# An antibody Fv against a mycobacterial DNA-binding protein

The binder covered a patch formed by the end of a helix and the loops that follow it, a surface where arginines lie among small and hydrophobic side chains. The target was a DNA-binding protein from Mycobacteriaceae, possibly a single domain of it, and the binder was an antibody Fv of 234 residues. Every structure and every effect on binding described here is a computed estimate, and none was measured.

Target sequence: MTHSPEYESLKHASNRTGISVWTLREKIASGELRAYRFSDKPGAAIRVRRVDVDALFKPVIPDTIYAGQRRK

Starting design: VH: EVQLVESGGGLVQPGGSLRLSCAASGFTVGDYLIHWVRQAPGKGLEWVASIAVYIDMISYADSVKGRFTISADTSKNTAYLQMNSLRAEDTAVYYCARVDYTYSPSGGYSPIIDYWGQGTLVTVSS VL: DIQMTQSPSSLSASVGDRVTITCRASQSIKNKLAWYQQKPGKAPKLLIYSASSLQSGVPSRFSGSRSGTDFTLTISSLQPEDFATYYCQQSYRVPRWTFGQGTKVEIK

Folding the sequences together gives this model.
């Protein structure tokens, strides 16, 4: 079975996207990027969803300029 | 019940040192972003330092960088602020504060300070 | 750092008055603004988060609004327990939070 991990470490996300680990930490702290625990135990390692990291990238040209030609 | 209790304040001479403690109960300190926020007598609130163990983040205000060290001991469920090279302008009530996140349909998840300690007074005077 | 400029520094008002306090951010912070109330000798208390959302247990006479980088706290009918100092705080650039200088609301 082929798969891409839905959840990834901050280091993996950083290597994959070019966003620094420091920036990812800031986005978690601001609430822009949600962090998840691997288990319910205190201090458990945190992960982020791949799709949520990718969603930090925004188009340079706003969707409203394209509204006549495409839908979200 | 969530509580934060600061201790370790007192009178100290310029150039001296103090260590403040923020003992947490009702939650695990390593799972939240914790702030130290100070308030000089008759003045406003000033962010001093932050620690988020769960994301390996520590940050300092420029006014204290190099002099203050924030840390946490998860086995004691306590955050600390080690204050060295104290100056008169460091005189303040020091609060520790817990950050949590609340959802807003218009803004998504937003950080808030949901619990504050009672504060501990640090006086730096000759 | 993001500067938060609060005005006025103080105001005098009577019970029943409508009170308006403003806070301006030095750059866009979207809706990431909170308002706190602080009474003497006490820790601050959260009133408003996300610019306009009322914290649980806070009376409905408190409201917040945003216009660009300008944020407003309004108390529609001032009560005796509302004489306090009010602070705005940006939560956009975390952890480097910044507070406004405060607005003291005094009895006239």
């Amino acid at each position: 079975m082929t798969h891409s991990p839905e959840y990834e470490s901050l280091k993996h996300a950083s290597n994959r996207t070019g966003i620094s680990v420091w920036t990812l930490r800031e986005k978690i702290a601001s609430g822009e990027l949600r962090a998840y625990r691997f288990s319910d135990k205190p201090g458990a390692a945190i992960r982020v969803r791949r799709v949520d990291v990718d969603a930090l990238f925004k188009p340079v040209i706003p969707d409203t300029i394209y509204a006549g030609q495409r839908r979200k | 019940e969530v509580q934060l209790v600061e201790s370790g304040g007192g009178l100290v001479q310029p150039g001296g040192s103090l260590r403040l403690s923020c003992a947490a109960s009702g939650f695990t300190v390593g799972d939240y972003l914790i702030h130290w926020v100070r308030q000089a007598p008759g003045k406003g609130l000033e962010w001093v330092a932050s620690i988020a163990v769960y994301i390996d983040m520590i940050s300092y205000a420029d006014s204290v960088k190099g002099r203050f060290t924030i840390s946490a001991d998860t086995s004691k469920n306590t955050a600390y602020l080690q204050m060295n090279s104290l100056r008169a302008e460091d005189t303040a009530v020091y609060y520790c504060a817990r950050v949590d996140y609340t959802y807003s349909p218009s803004g998504g998840y937003s950080p808030i300070i949901d619990y504050w300690g009672q504060g501990t007074l640090v006086t730096v005077s000759s | 750092d993001i500067q938060m400029t609060q005005s006025p520094s103080s105001l005098s008002a009577s019970v029943g008055d409508r009170v308006t306090i403003t806070c301006r951010a030095s750059q866009s912070i979207k809706n990431k603004l909170a308002w706190y109330q602080q009474k003497p000798g006490k820790a601050p208390k959260l009133l408003i988060y996300s610019a306009s959302s009322l914290q649980s247990g806070v009376p409905s006479r408190f409201s917040g609004s945003r216009s660009g980088t300008d944020f407003t706290l309004t108390i529609s009918s001032l009560q005796p327990e509302d004489f306090a100092t009010y602070y705005c705080q940006q939560s956009y650039r975390v952890p480097r939070w910044t507070f406004g200088q405060g607005t003291k609301v005094e009895i006239k």

Numbering runs sequentially along each chain and follows no antibody convention. Binder residues are labelled heavy-chain or light-chain.

In the starting model, heavy-chain CDR-H2 lay against the helical stretch of the target from W22 to A29 and reached target I46. CDR-H3 covered the end of the helix and target G31 and R34, while CDR-H1 met the loop holding target R37, P42 and G43. Light-chain V94 rested against target A29 and S30. Each step mutated the working design, the best so far, and was compared with it.

## 1. Heavy-chain I55A

Heavy-chain I55A, in CDR-H2, ranked far worse. The isoleucine had nestled against target R25, I28 and I46, and its backbone had formed a hydrogen bond with R25. With alanine, the binder could not be placed reliably, so its new contacts were unknown. Alanine keeps the backbone but removes three carbons, which probably left this hydrophobic site underfilled. The mutation was dropped.

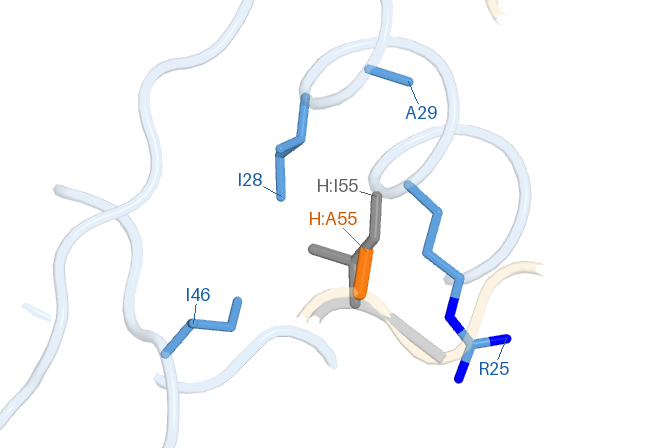
Heavy-chain I55A laid onto the earlier pose near target R25, I28, A29 and I46, with the old side chain gray, the new one orange and target residues blue. Throughout, dashed lines are the polar contacts of just the one model drawn; the text counts only contacts that most of the models share.

## 2. Heavy-chain G30S

Heavy-chain G30S, in CDR-H1, left computed binding about the same. The glycine had only grazed target R37, and the serine made no lasting contact. Little seemed to be at stake at this edge of the interface, and the working design kept glycine.

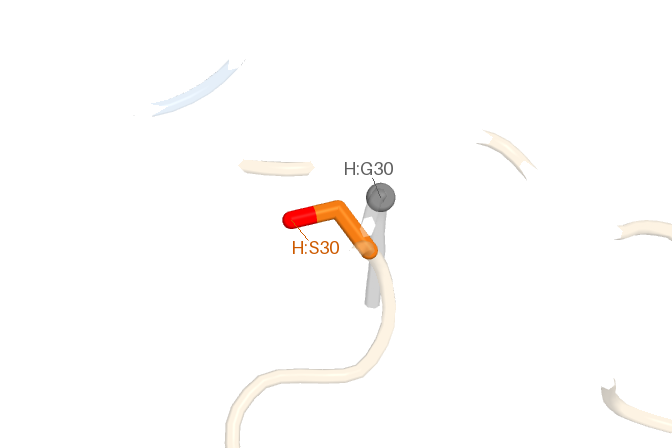
Heavy-chain G30S, with no target residue close enough to be drawn.

## 3. Heavy-chain Y54E

Heavy-chain Y54E, in CDR-H2, was predicted to destabilize the complex severely. The tyrosine had leaned on target I46, whereas the glutamate variant had no dependable binding position. A carboxylate is a poor partner for isoleucine and is costly to shield from water, which may explain why it could not replace the ring. Tyrosine stayed.

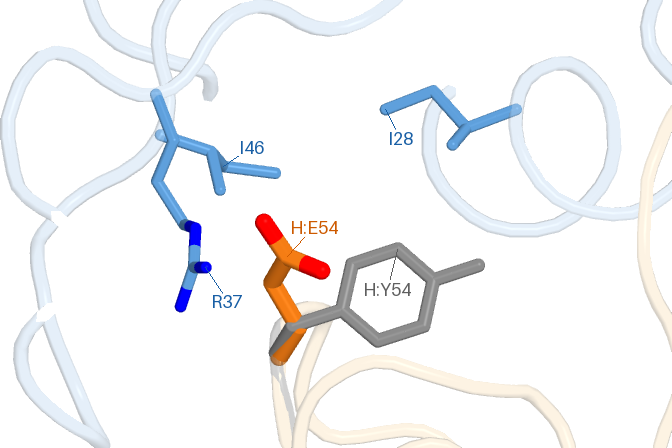
Heavy-chain Y54E with target I28, R37 and I46.

## 4. Heavy-chain G107S

With heavy-chain G107S, in CDR-H3, the ranking was essentially unchanged. Neither residue made a persistent contact with the target. The loop apparently had room for a small side chain but gained nothing from it, and the mutation was not adopted.

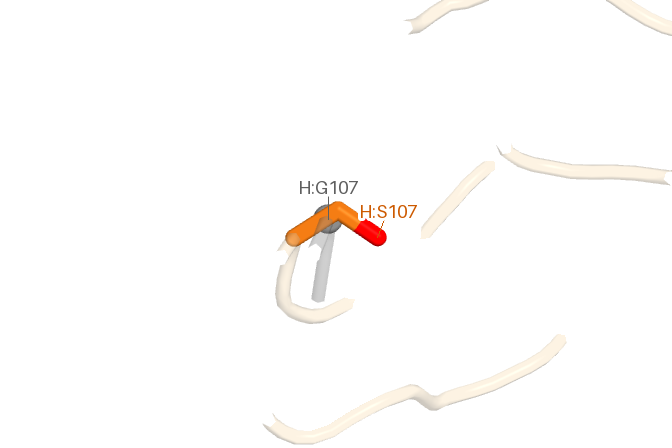
Heavy-chain G107S, with no target residue within drawing range.

## 5. Heavy-chain L33D and Y101A

Heavy-chain L33D in CDR-H1 and Y101A in CDR-H3 together sent computed binding sharply down. The leucine had just brushed target A29. The tyrosine had covered target A29 and G31 and hydrogen-bonded to the backbone of A29.

The variant could not be positioned with confidence. A charge near the methyl group of target A29 and the removal of the ring were both plausible causes, and the step could not separate them. Both mutations were discarded.

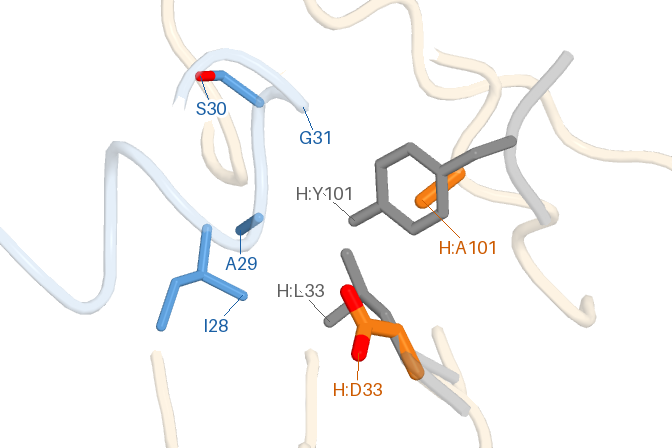
Heavy-chain Y101A and L33D laid onto the earlier pose, with target I28, A29, S30 and G31.

## 6. Heavy-chain I55V

Heavy-chain I55V was expected to reduce affinity greatly. In place of the isoleucine's contacts with target R25, I28 and I46, the prediction offered no trustworthy arrangement. Valine is also hydrophobic and beta-branched, and it is only one carbon smaller. Taken with the alanine result, this suggested that the site needed the full reach of isoleucine, which was retained.

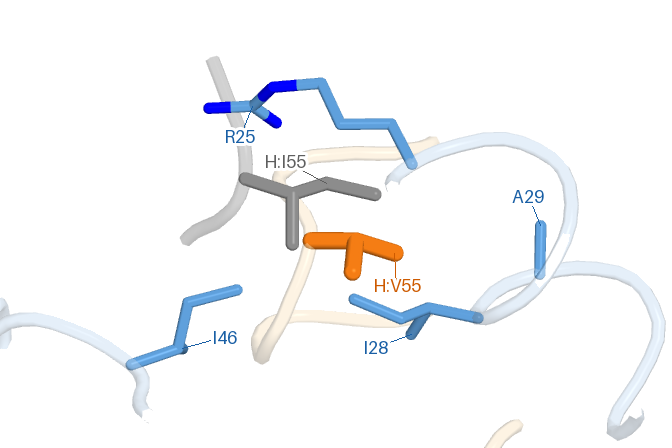
Heavy-chain I55V with target R25, I28, A29 and I46.

## 7. Heavy-chain Y109L and P111E

The CDR-H3 pair heavy-chain Y109L and P111E ranked much worse. The tyrosine had lain along target R34 and hydrogen-bonded to it, and the proline had sat against target S30. How the variant would bind was left unresolved.

Leucine lacks the flat face that suits an arginine, while glutamate adds a charge and removes the backbone restraint of proline. Either could have been responsible, and neither was kept.

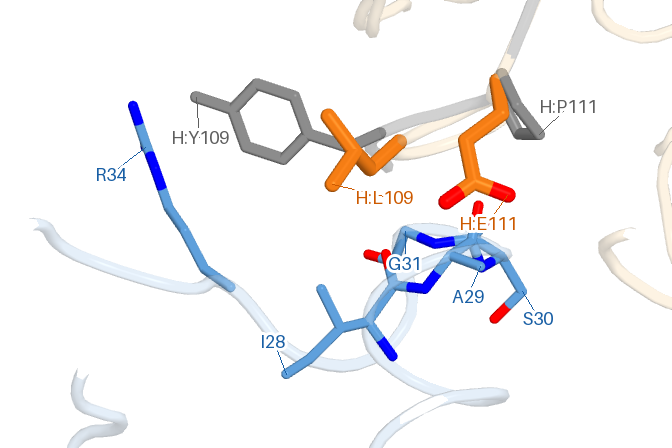
Heavy-chain Y109L and P111E laid onto the earlier pose, with target I28, A29, S30, G31 and R34.

## 8. Heavy-chain D31Y

Heavy-chain D31Y, in CDR-H1, made no appreciable difference to computed binding. The aspartate had sat against target R37, forming a salt bridge with it and a hydrogen bond to the backbone of target G43. The tyrosine still lay against R37 but bonded to the backbone of target D40 instead.

The salt bridge therefore looked replaceable, perhaps because ring contact with the arginine made up for it. With no gain, the working design kept aspartate.

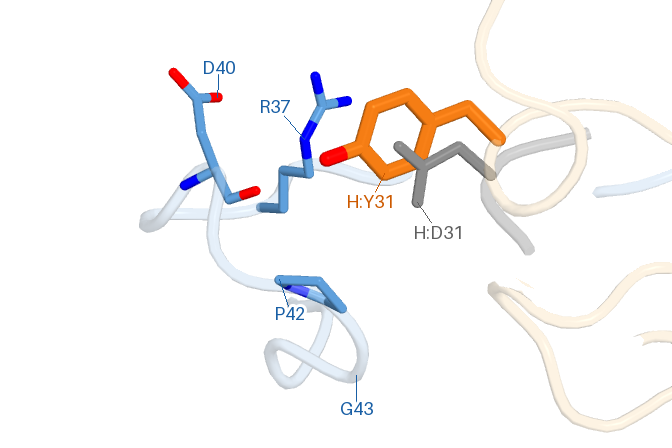
Heavy-chain D31Y with target R37, D40, P42 and G43.

## 9. Heavy-chain L33I

Heavy-chain L33I was predicted to stabilize the complex. Leucine had hardly reached target A29, but isoleucine made firm contact with it. The two are isomers, so the gain probably came from shape: branching nearer the backbone may have put hydrophobic bulk where the small alanine could meet it. This variant became the working design.

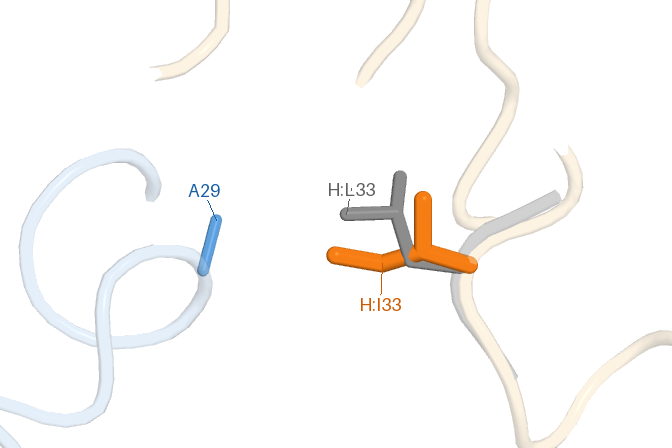
Heavy-chain L33I with target A29.

## 10. Heavy-chain D56G and Y101L

Computed binding fell steeply with heavy-chain D56G, in CDR-H2, and Y101L. The aspartate had rested against target R25 in a salt bridge, and glycine left only a faint contact. In the working design, the tyrosine hydrogen-bonded to the backbone of target I28 and A29 and covered A29 and G31. Leucine retained only the G31 contact.

Heavy-chain Y54 also lost its hold on target I46. Polar interactions had disappeared at two sites, so the decline could not be assigned to one mutation. Both were rejected.

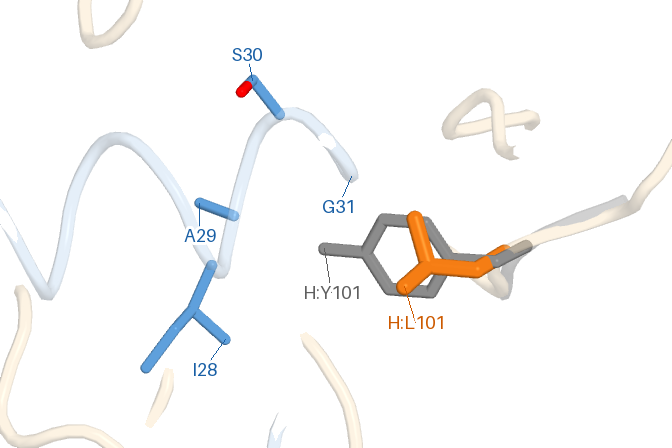
Heavy-chain Y101L with target I28, A29, S30 and G31.

## 11. Heavy-chain Y101H

On its own, heavy-chain Y101H ranked far worse. The tyrosine had engaged target I28, A29 and G31, but no credible placement emerged with histidine.

Histidine is aromatic and can form hydrogen bonds, yet it is shorter and more polar. It probably could not both cover the end of the helix and reach the backbone, where carbonyl groups are often free to accept a bond. Alanine and leucine could not have done both either. Tyrosine remained.

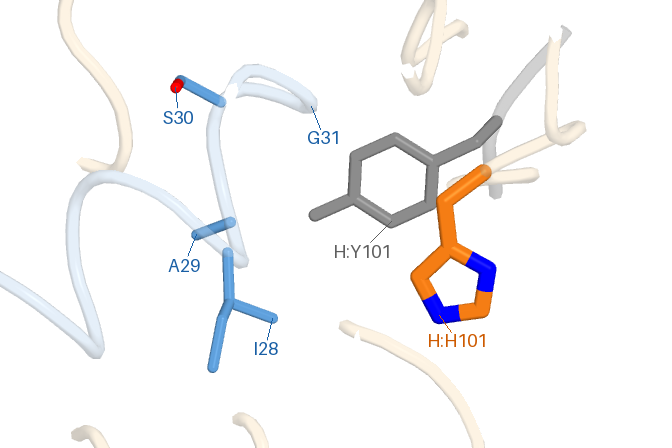
Heavy-chain Y101H with target I28, A29, S30 and G31.

## 12. Heavy-chain I33L and light-chain K30S

Heavy-chain I33L combined with light-chain K30S, in CDR-L1, was expected to reduce affinity. The return to leucine gave up the contact with target A29, and heavy-chain Y54 parted from target I46. Neither lysine nor serine at the light-chain position held a contact with the target.

Step 9 had isolated the benefit of isoleucine, so the reversal was the likelier cause, although a light-chain effect could not be excluded. The working design was unchanged.

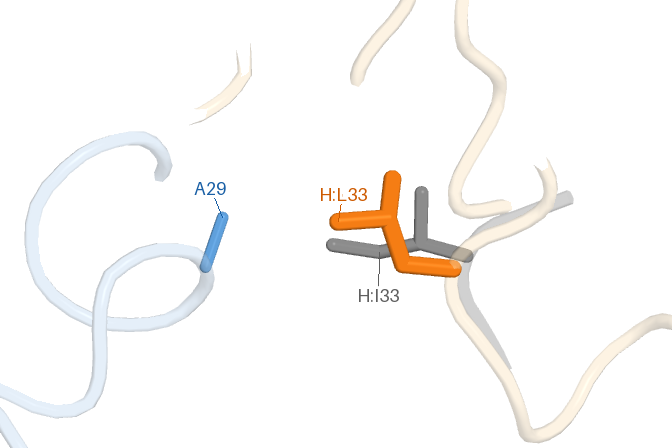
Heavy-chain I33L with target A29.

## 13. Heavy-chain I55V

Heavy-chain I55V, now in the design carrying heavy-chain I33, was predicted to destabilize the complex heavily. Here the isoleucine at position 55 contacted target R25 and I28 and kept its backbone hydrogen bond to R25. With valine, the binding position was again uncertain. The closer fit at target A29 evidently did not compensate for the missing carbon, and the mutation was set aside.

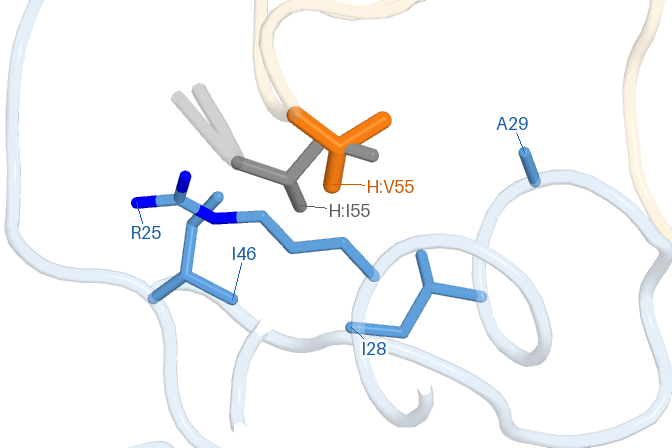
Heavy-chain I55V with target R25, I28, A29 and I46.

## 14. Heavy-chain I55H and P111I

Heavy-chain I55H together with P111I drove computed binding far down. The original residues had met target R25 and I28, and target S30, respectively, and the variant yielded no reliable model of the complex.

A flat, polar histidine may have fitted poorly where isoleucine had sat, in keeping with the other results at that position. Losing the proline could also have reshaped CDR-H3. Neither mutation was carried forward.

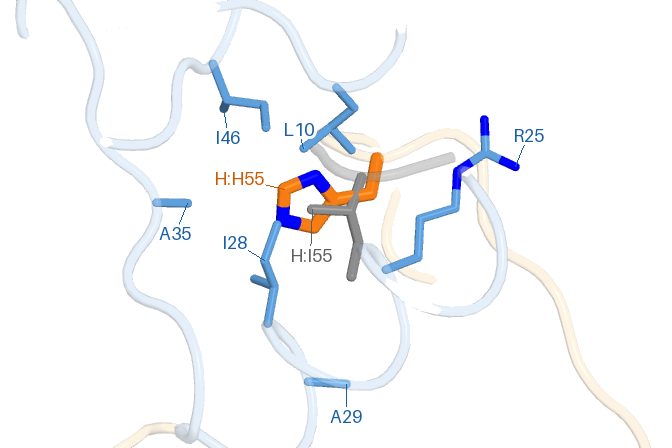
Heavy-chain I55H laid onto the earlier pose, with target L10, R25, I28, A29, A35 and I46.

## 15. Heavy-chain D31W and Y109W

Heavy-chain D31W and Y109W were together expected to enhance affinity. At heavy-chain position 31, a salt bridge to target R37 gave way to a ring lying against R37, A44 and I46. At position 109, tryptophan kept the tyrosine's contacts with target G31 and R34 but lost its hydrogen bond to R34.

Broad indole rings suit both arginines and hydrophobic neighbours. The wider coverage at position 31 offered one explanation, especially as tyrosine there had reached neither A44 nor I46, but neither tryptophan was tested alone. Both entered the working design.

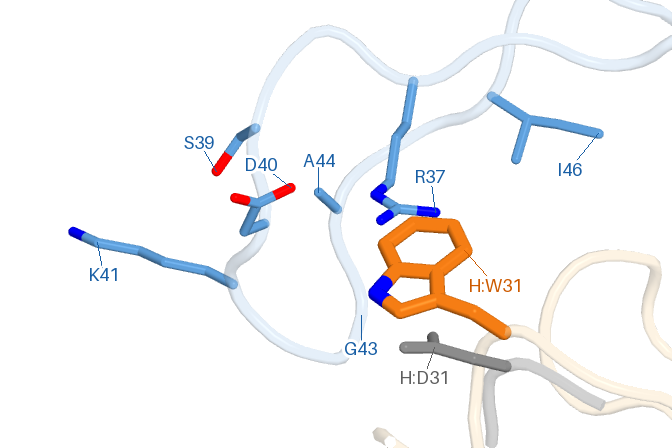
Heavy-chain D31W with target R37, S39, D40, K41, G43, A44 and I46.

## 16. Heavy-chain W31E and light-chain S91T

Heavy-chain W31E paired with light-chain S91T, in CDR-L3, ranked worse. Glutamate stayed against target R37 and restored a salt bridge, but gave up the tryptophan's contacts with target A44 and I46. The light-chain position made no consistent target contact before or after.

This supported the idea that broad coverage was worth more here than charge pairing, though an indirect effect of the threonine remained possible. Both mutations were dropped.

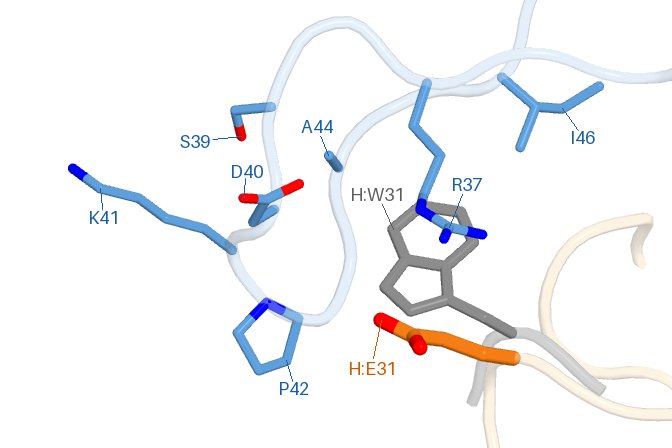
Heavy-chain W31E with target R37, S39, D40, K41, P42, A44 and I46.

## The resulting design

The best design came from step 15 and differed from the start by heavy-chain D31W, L33I and Y109W. It ranked far better than the starting design, and its predicted interface was moderately confident.

Final design: VH: EVQLVESGGGLVQPGGSLRLSCAASGFTVGWYIIHWVRQAPGKGLEWVASIAVYIDMISYADSVKGRFTISADTSKNTAYLQMNSLRAEDTAVYYCARVDYTYSPSGGWSPIIDYWGQGTLVTVSS VL: DIQMTQSPSSLSASVGDRVTITCRASQSIKNKLAWYQQKPGKAPKLLIYSASSLQSGVPSRFSGSRSGTDFTLTISSLQPEDFATYYCQQSYRVPRWTFGQGTKVEIK

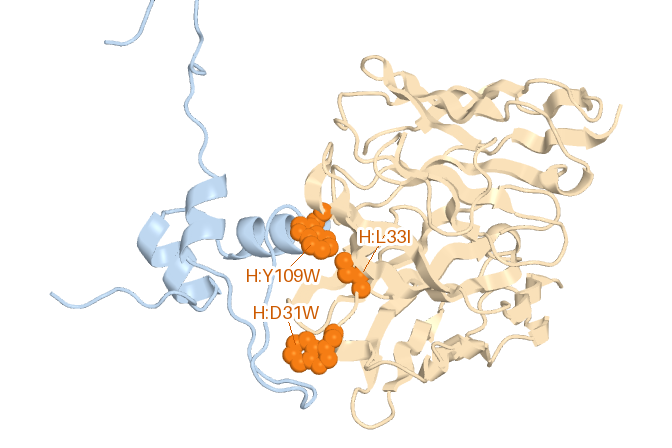
The whole final complex, with the target pale blue, the binder pale orange and the side chains that differ from the start as orange spheres.

## What the predictions favored against this target

The predictions favored a close fit around the end of the target helix. That meant isoleucine at heavy-chain 55 against target R25 and I28, isoleucine at heavy-chain 33 against A29, and tyrosine at heavy-chain 101 bonding to the backbone of I28 and A29. Beside these, heavy-chain Y54 supplied a ring for target I46.

Tryptophans at heavy-chain 31 and 109 were favored as a pair, covering target R37, A44 and I46 on one side and G31 and R34 on the other. Heavy-chain D56, paired with target R25, and P111, against target S30, looked worth keeping, though neither was changed alone. Heavy-chain M57 and light-chain V94 and P95 also met the helix but were never tested.

The predictions argued against shortening heavy-chain I55, replacing Y101 even with histidine, or putting glutamate in place of Y54. Serines at the peripheral heavy-chain positions 30 and 107 brought nothing. Despite the arginines on this surface, acidic residues were no general solution, and the modelled gains came with side chains that fitted it more closely or covered more of it.